The starting design was an 87-residue minibinder that lay with its third helix across 5-hydroxyisourate hydrolase from Bacillales. All structures and binding effects described here were predicted by computation, and none was measured.

Target sequence: MPSLSTHVLDLHHGIPAQNVKIELFYQQENEPKELITTVITNSDGRCDEQMVTNENWRQGTYELVFHVSDYYKAKNVCLPTPNFLTTVPVRFNMTESPSHYHVPLLVTPWGYQVYRGS

Starting binder sequence: GEYFFADLFRFDEEGNLYPPPSEDLESLSESDFSDKQKEAIRRIAKLLLKTLEEDFGPDGVDEVLEENKDNPVFRFVKFMRKLMGLN

A model of the two together, with the target as the first chain:
């Protein structure tokens, strides 16, 4: 089975983004997406829990949903109402096994960048 | 309001750095920034460089920055490292 990790960086404050809720979904073609797990980032902006296990892993399309608006509200950032970003979805394929998938998120209140690390 | 790095630099819809009006990143120097701005930029640059070192190994950061010089994230990291004198 593959491993899946993420790392959330709050570029607005220049810190790892702690306490960000992240939902992992599995997307089947022409079906509603299926929630696999929900995790919360630690003080390093990473997740201590494995999101993918032998029991829940299937080859296919996945989506991470990062709850960035809630994070910035908790940090008391004064943002326009309604907030520009609400959640950030990142859809990607996990097709190789064994393999490591690292999907960091760099986020500000106004934008984000995602990439695959190694 | 408090000064934050994102108030100085933003990403546009294509993931490119959204600079303050009228200026190229490469035309900016250390003297164009206040001490608070420089501290914020230095903090963000150190965070990103540490993250890249973890992702690509300590010897791989320079290589990945050069191999991805057209990627806006890596261009931004390279700019900040040069601006703040980090290595």

Along that helix, binder Ile44, Leu47, Leu48 and Thr51 covered a largely nonpolar patch around target Leu9, Leu11, Gly14, Ile15 and Pro16. Binder Glu54 formed a salt bridge with target Arg46, and Asp55 hydrogen-bonded to target His102 and Tyr115. From the fifth helix, Val73 rested on target Leu106 and Gln113. Below, residues belong to the binder unless assigned to the target.

The first trial changed Asn16 to Leu and Pro19 to Phe in the second strand, and predicted affinity rose sharply. Neither original residue had made steady contact. In a shifted pose, Leu16 lay against target Thr108 and formed a backbone hydrogen bond to target His12, while Phe19 covered target Leu11, Leu106 and Gln113. The added nonpolar burial probably outweighed losses at Ile44 and Asp55. Both substitutions were carried forward in the current lead.

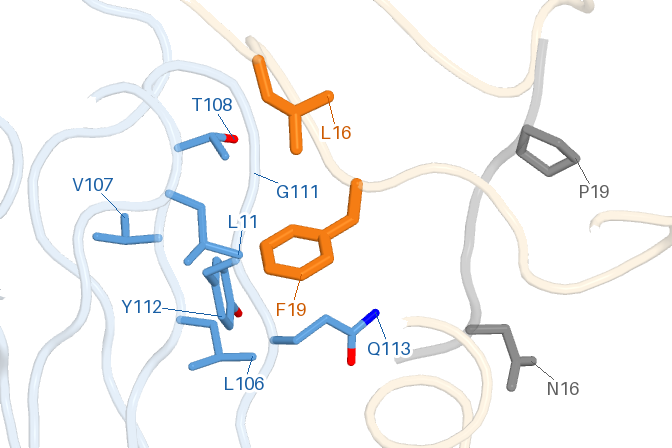
Asn16 to Leu and Pro19 to Phe near target Leu11, Leu106, Thr108 and Gln113, with old side chains gray, new ones orange and target residues blue. The close-ups each come from a single predicted structure, whose polar contacts are dashed; the description keeps to bonds found in a majority of the models.

With Leu17 to Tyr and Phe76 to Tyr, predicted affinity fell. In the second strand, Leu17 had nestled against target Pro109 and Trp110, its backbone hydrogen-bonded to target Thr108 and Trp110. Phe76, in the fifth helix, had only grazed target Leu11. The pose moved and neither tyrosine held a contact, suggesting that a large ring at 17 fitted this target loop poorly.

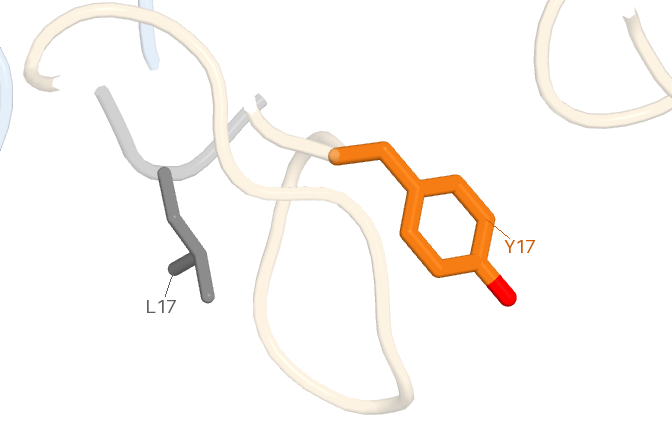
Leu17 to Tyr, overlaid in the new pose, with no target residue near enough to draw.

Arg43 to Gln and Leu47 to Ile, both in the third helix, brought a steep fall in predicted affinity. Arg43 had merely brushed target His13 and Gly14, whereas Leu47 had fitted against target Leu9, Gly14, Ile15 and Pro16. Isoleucine branches closer to the backbone and may have spoiled that fit, but no reliable pose emerged to show it.

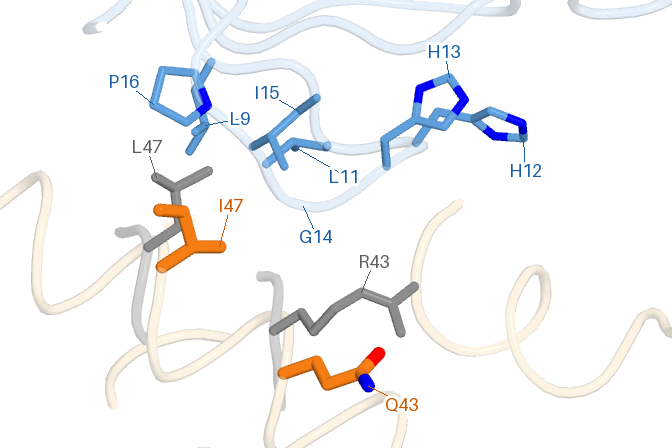
Arg43 to Gln and Leu47 to Ile beside target Leu9, His13, Gly14, Ile15 and Pro16.

Next came Leu16 to Lys and Val73 to Pro, and predicted affinity fell. Lysine leaned on target His12 but lost the backbone bond to it and the packing against target Thr108. Proline kept only target Gln113, giving up target Leu106 and Tyr115, and the pose shifted. Either loss of packing could have contributed.

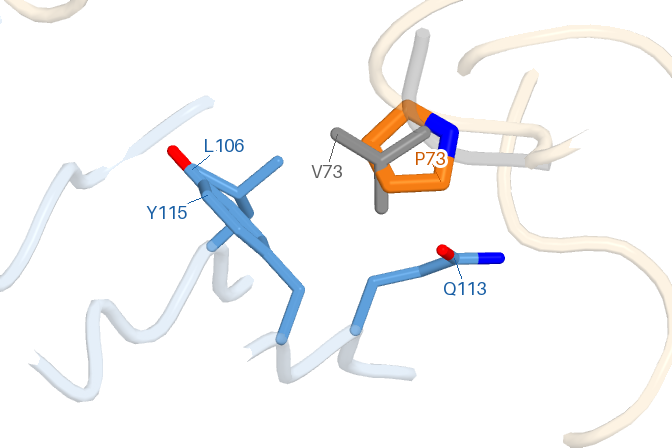
Val73 to Pro beside target Leu106, Gln113 and Tyr115.

When Asp12 to Leu was paired with Tyr18 to Arg, predicted affinity fell greatly. Asp12, in the first strand, had scarcely reached target His12, but Tyr18, in the second, had lain against target Trp110 with a backbone bond to target Thr108. Neither replacement made steady contact in the altered pose. Losing the contact between aromatic rings was a plausible cause.

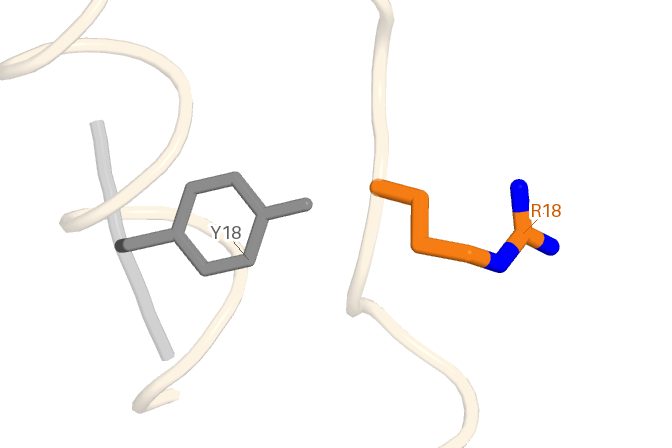
Tyr18 to Arg, overlaid in the new pose, with no target residue within drawing range.

Leu16 to Ser with Phe19 to Glu sent predicted affinity far down. Both positions disengaged and the binder shifted. Serine offered little surface to target Thr108, and a charged glutamate was probably costly to bury beside target Leu11 and Leu106.

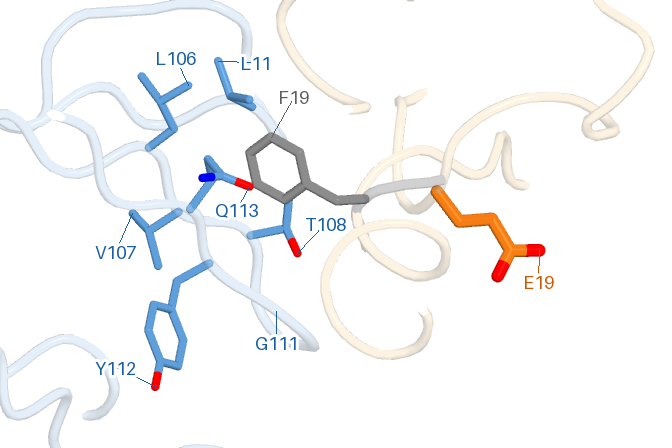
Phe19 to Glu near target Leu11, Leu106, Thr108 and Gln113.

After Leu16 to Tyr and Glu54 to Thr, predicted affinity fell heavily. Tyrosine lay against target His12 and His13, without leucine's backbone bond or its contact with target Thr108. Short, neutral threonine hardly reached target Arg46 and could not replace the salt bridge. The two effects could not be separated.

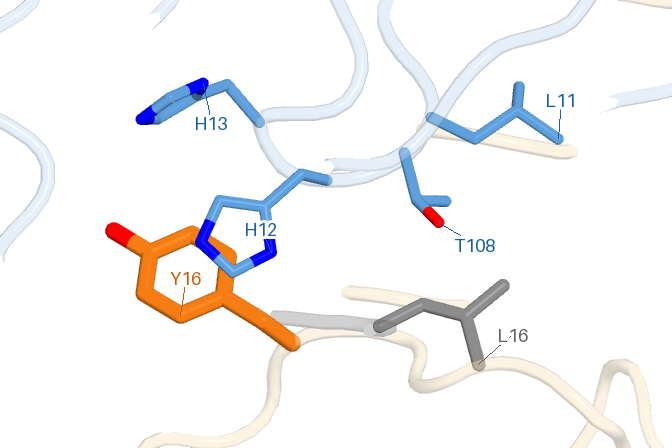
Leu16 to Tyr among target Leu11, His12, His13 and Thr108.

The trial of Glu14 to Tyr and Tyr18 to Met lowered predicted affinity. From its loop, Glu14 had hydrogen-bonded to target His12 and His13, whereas tyrosine offered only packing, against target His12 and Trp110. Met18 made no lasting contact, and Leu17 lost its backbone bond to target Trp110. The new ring apparently did not repay these losses.

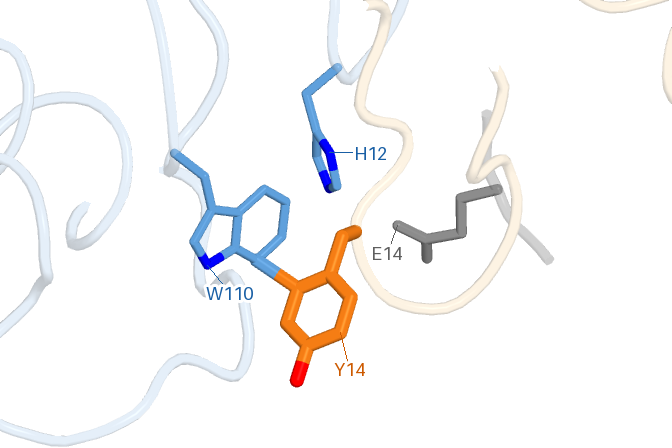
Glu14 to Tyr beside target His12 and Trp110.

Phe19 to Leu and Leu47 to Phe were tried together, and predicted affinity fell. Phe47 kept all of leucine's partners and added target Leu11, so the patch could accommodate a ring. The smaller Leu19, however, let go of target Leu11, Leu106 and Gln113, which may have outweighed the gains along the helix.

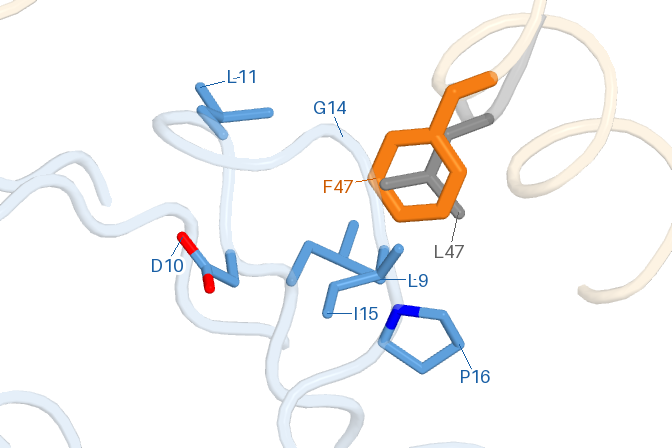
Leu47 to Phe against target Leu9, Leu11, Gly14, Ile15 and Pro16.

Combining Glu14 to Val with Phe56 to Tyr produced a large fall in predicted affinity. Valine's side chain could not hydrogen-bond to target His12 and His13. In the third helix, position 56 traded packing against target Gly117 for a hydrogen bond to its backbone. The pose shifted and Leu16 and Leu17 lost backbone bonds, suggesting that Glu14 had helped to seat the strand.

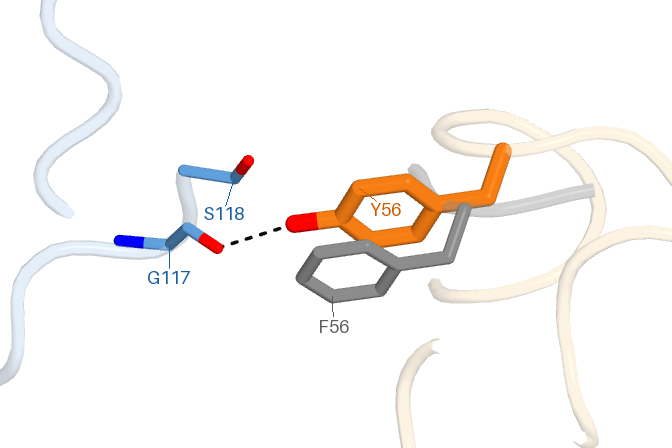
Phe56 to Tyr beside target Gly117 and Ser118.

With Leu47 to Pro and Phe56 to Trp, predicted affinity plunged. The binder could no longer be placed reliably, so there were no new contacts to interpret. Proline probably disturbed the helix where Leu47 had covered target Leu9 and its neighbours, though tryptophan's bulk near target Gly117 may also have mattered.

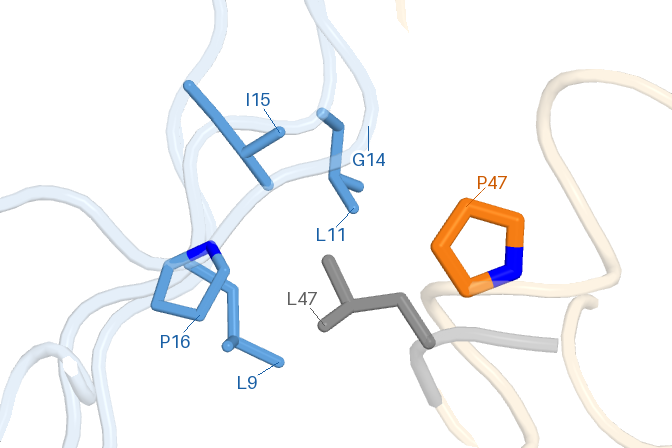
Leu47 to Pro with target Leu9, Leu11, Gly14, Ile15 and Pro16.

Asp12 to Asn and Leu47 to Asn also cut predicted affinity severely, leaving no dependable pose. The first was a mild substitution at a marginal contact. The likelier cause was the second, which put a polar amide where leucine had met nonpolar target surface.

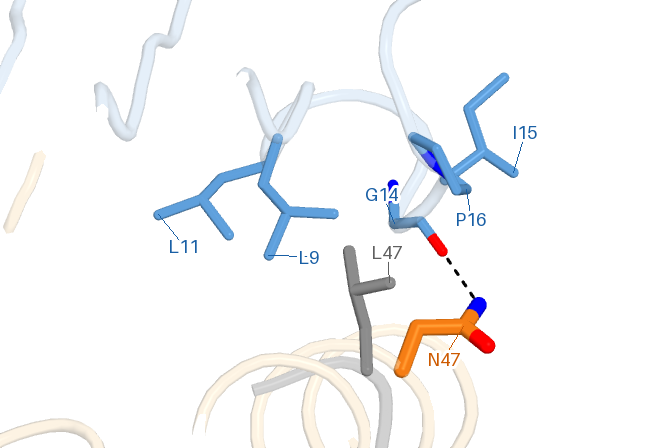
Leu47 to Asn with target Leu9, Leu11, Gly14, Ile15 and Pro16.

For Glu14 to Asn with Leu47 to Met, the fall in predicted affinity was large. The shorter, neutral Asn14 lost the bonds to target His12 and His13, while methionine kept target Leu9, Gly14 and Ile15 but missed target Pro16. Backbone bonds from Leu16 and Leu17 also vanished, so both strand and helix may have loosened.

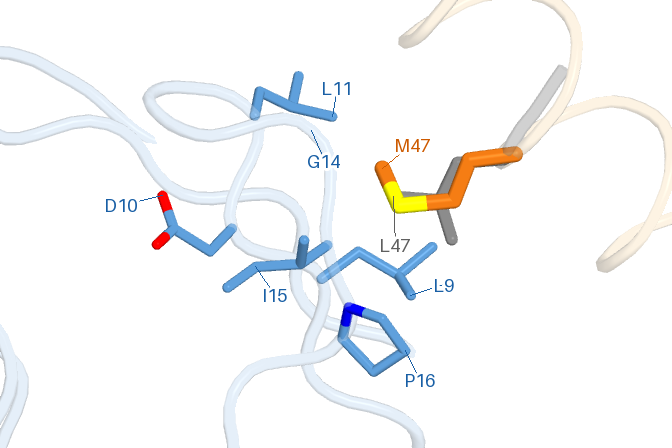
Leu47 to Met near target Leu9, Gly14, Ile15 and Pro16.

Changing Leu17 to Ile and Phe19 to Leu reduced predicted affinity. Ile17 still touched target Trp110 but lost target Pro109 and its backbone bonds, and Leu19 again found no steady partner. Both replacements were nonpolar, so shape and reach seemed to matter along this strand.

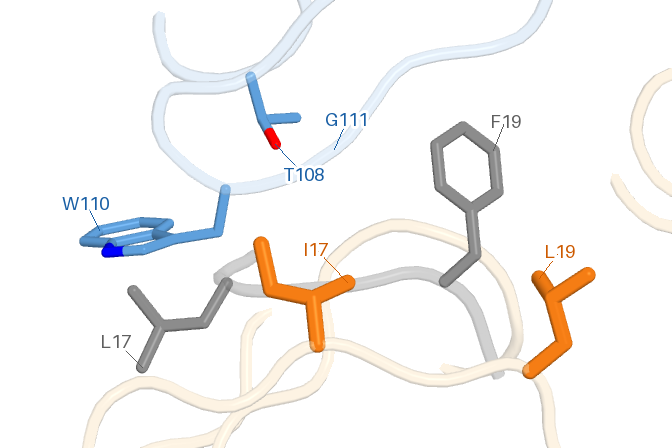
Leu17 to Ile and Phe19 to Leu with target Thr108, Trp110 and Gly111.

With Pro20 to Phe and Leu52 to Phe, predicted affinity rose greatly. In the third helix, Leu52 had only skimmed target Tyr115, and the larger aromatic side chain now settled against it. Loop position 20 made no steady contact before or after, although replacing proline could have acted through the backbone. Arg10 gained contact with target Trp110, while Phe19 lost target Leu106 and Leu48 lost target Leu11. Neither substitution was tested alone, and both entered the current lead.

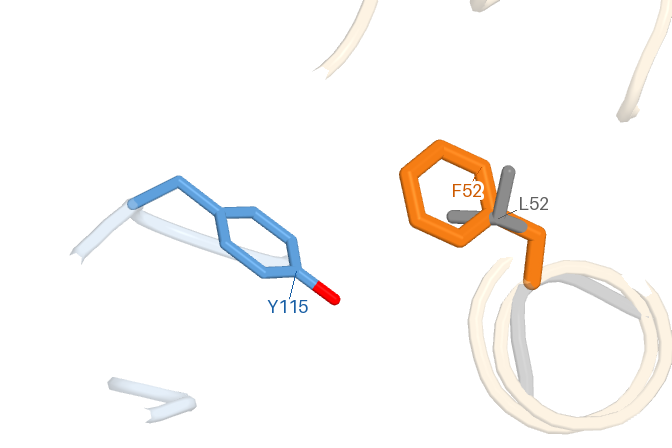
Leu52 to Phe beside target Tyr115.

Made in that new lead, Phe9 to Pro and Tyr18 to Ile lowered predicted affinity. Ile18 stayed against target Trp110 and made a backbone bond to target Thr108, but Arg10 lost its contact and those of Leu16 were rearranged. Position 9 had no steady contact in either form, so any effect of proline was probably indirect, through the first strand.

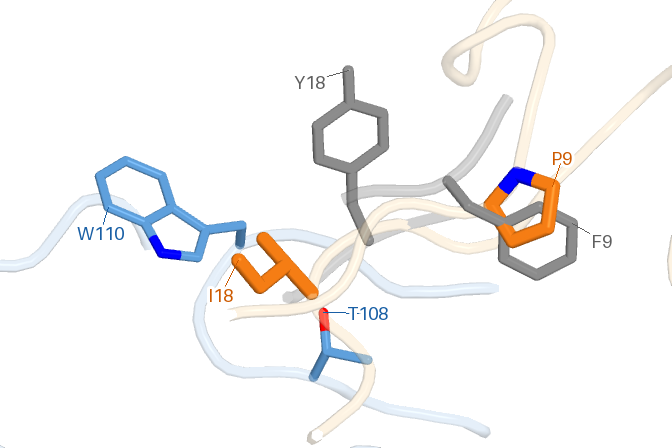
Phe9 to Pro and Tyr18 to Ile with target Thr108 and Trp110.

Leu25 to Pro in the second helix and Arg75 to Ala in the fifth made predicted affinity fall sharply. Neither position engaged the target before or after, so the contacts did not explain the result. Proline may have destabilized the binder's own helix.

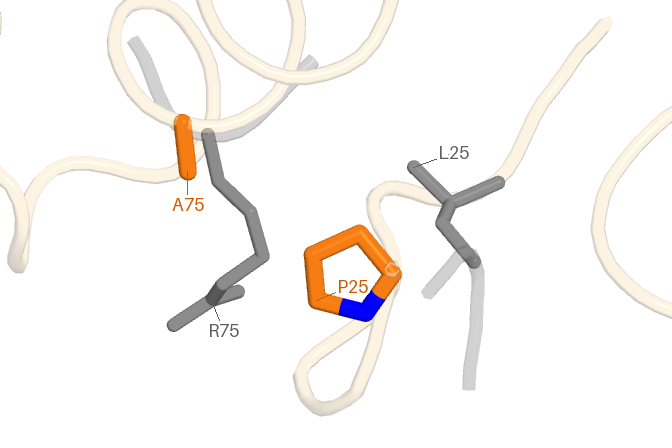
Leu25 to Pro and Arg75 to Ala, with no target residue close enough to show.

The best design overall carried Asn16 to Leu, Pro19 to Phe, Pro20 to Phe and Leu52 to Phe. Its interface was modelled with confidence, and its predicted affinity stood far above that of the start.

Final binder sequence: GEYFFADLFRFDEEGLLYFFPSEDLESLSESDFSDKQKEAIRRIAKLLLKTFEEDFGPDGVDEVLEENKDNPVFRFVKFMRKLMGLN

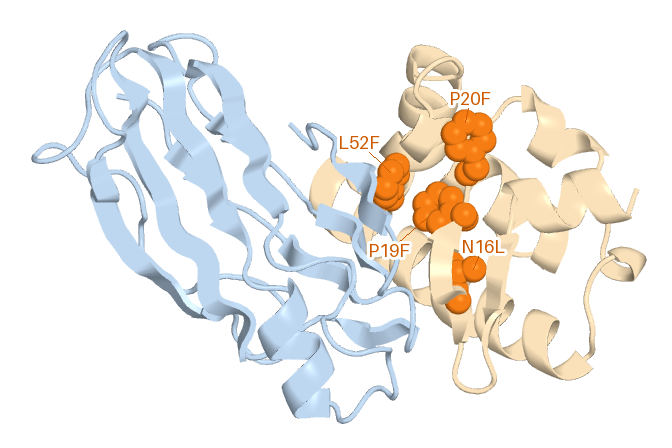
The whole final complex, with the target pale blue, the binder pale orange and the substituted side chains as orange spheres.

Against this target, the predictions favored a strand and a helix engaged together. On the strand, they preferred leucines at 16 and 17, with backbone bonds to target His12, Thr108 and Trp110, tyrosine at 18 against target Trp110, and phenylalanine at 19 over target Leu11 and Gln113. Glutamate at 14 suited the neighbourhood of target His12. On the helix, they favored leucine at 47 on the nonpolar patch, an aromatic ring at 52 against target Tyr115, and acidic residues at 54 and 55 facing target Arg46, with Val73 packing alongside. Because substitutions came in pairs, each preference remained an inference. The predictions argued against polar or charged side chains at 16, 19 and 47, against reshaping the well-fitted nonpolar ones, and against new prolines in helices or strands, even away from the interface.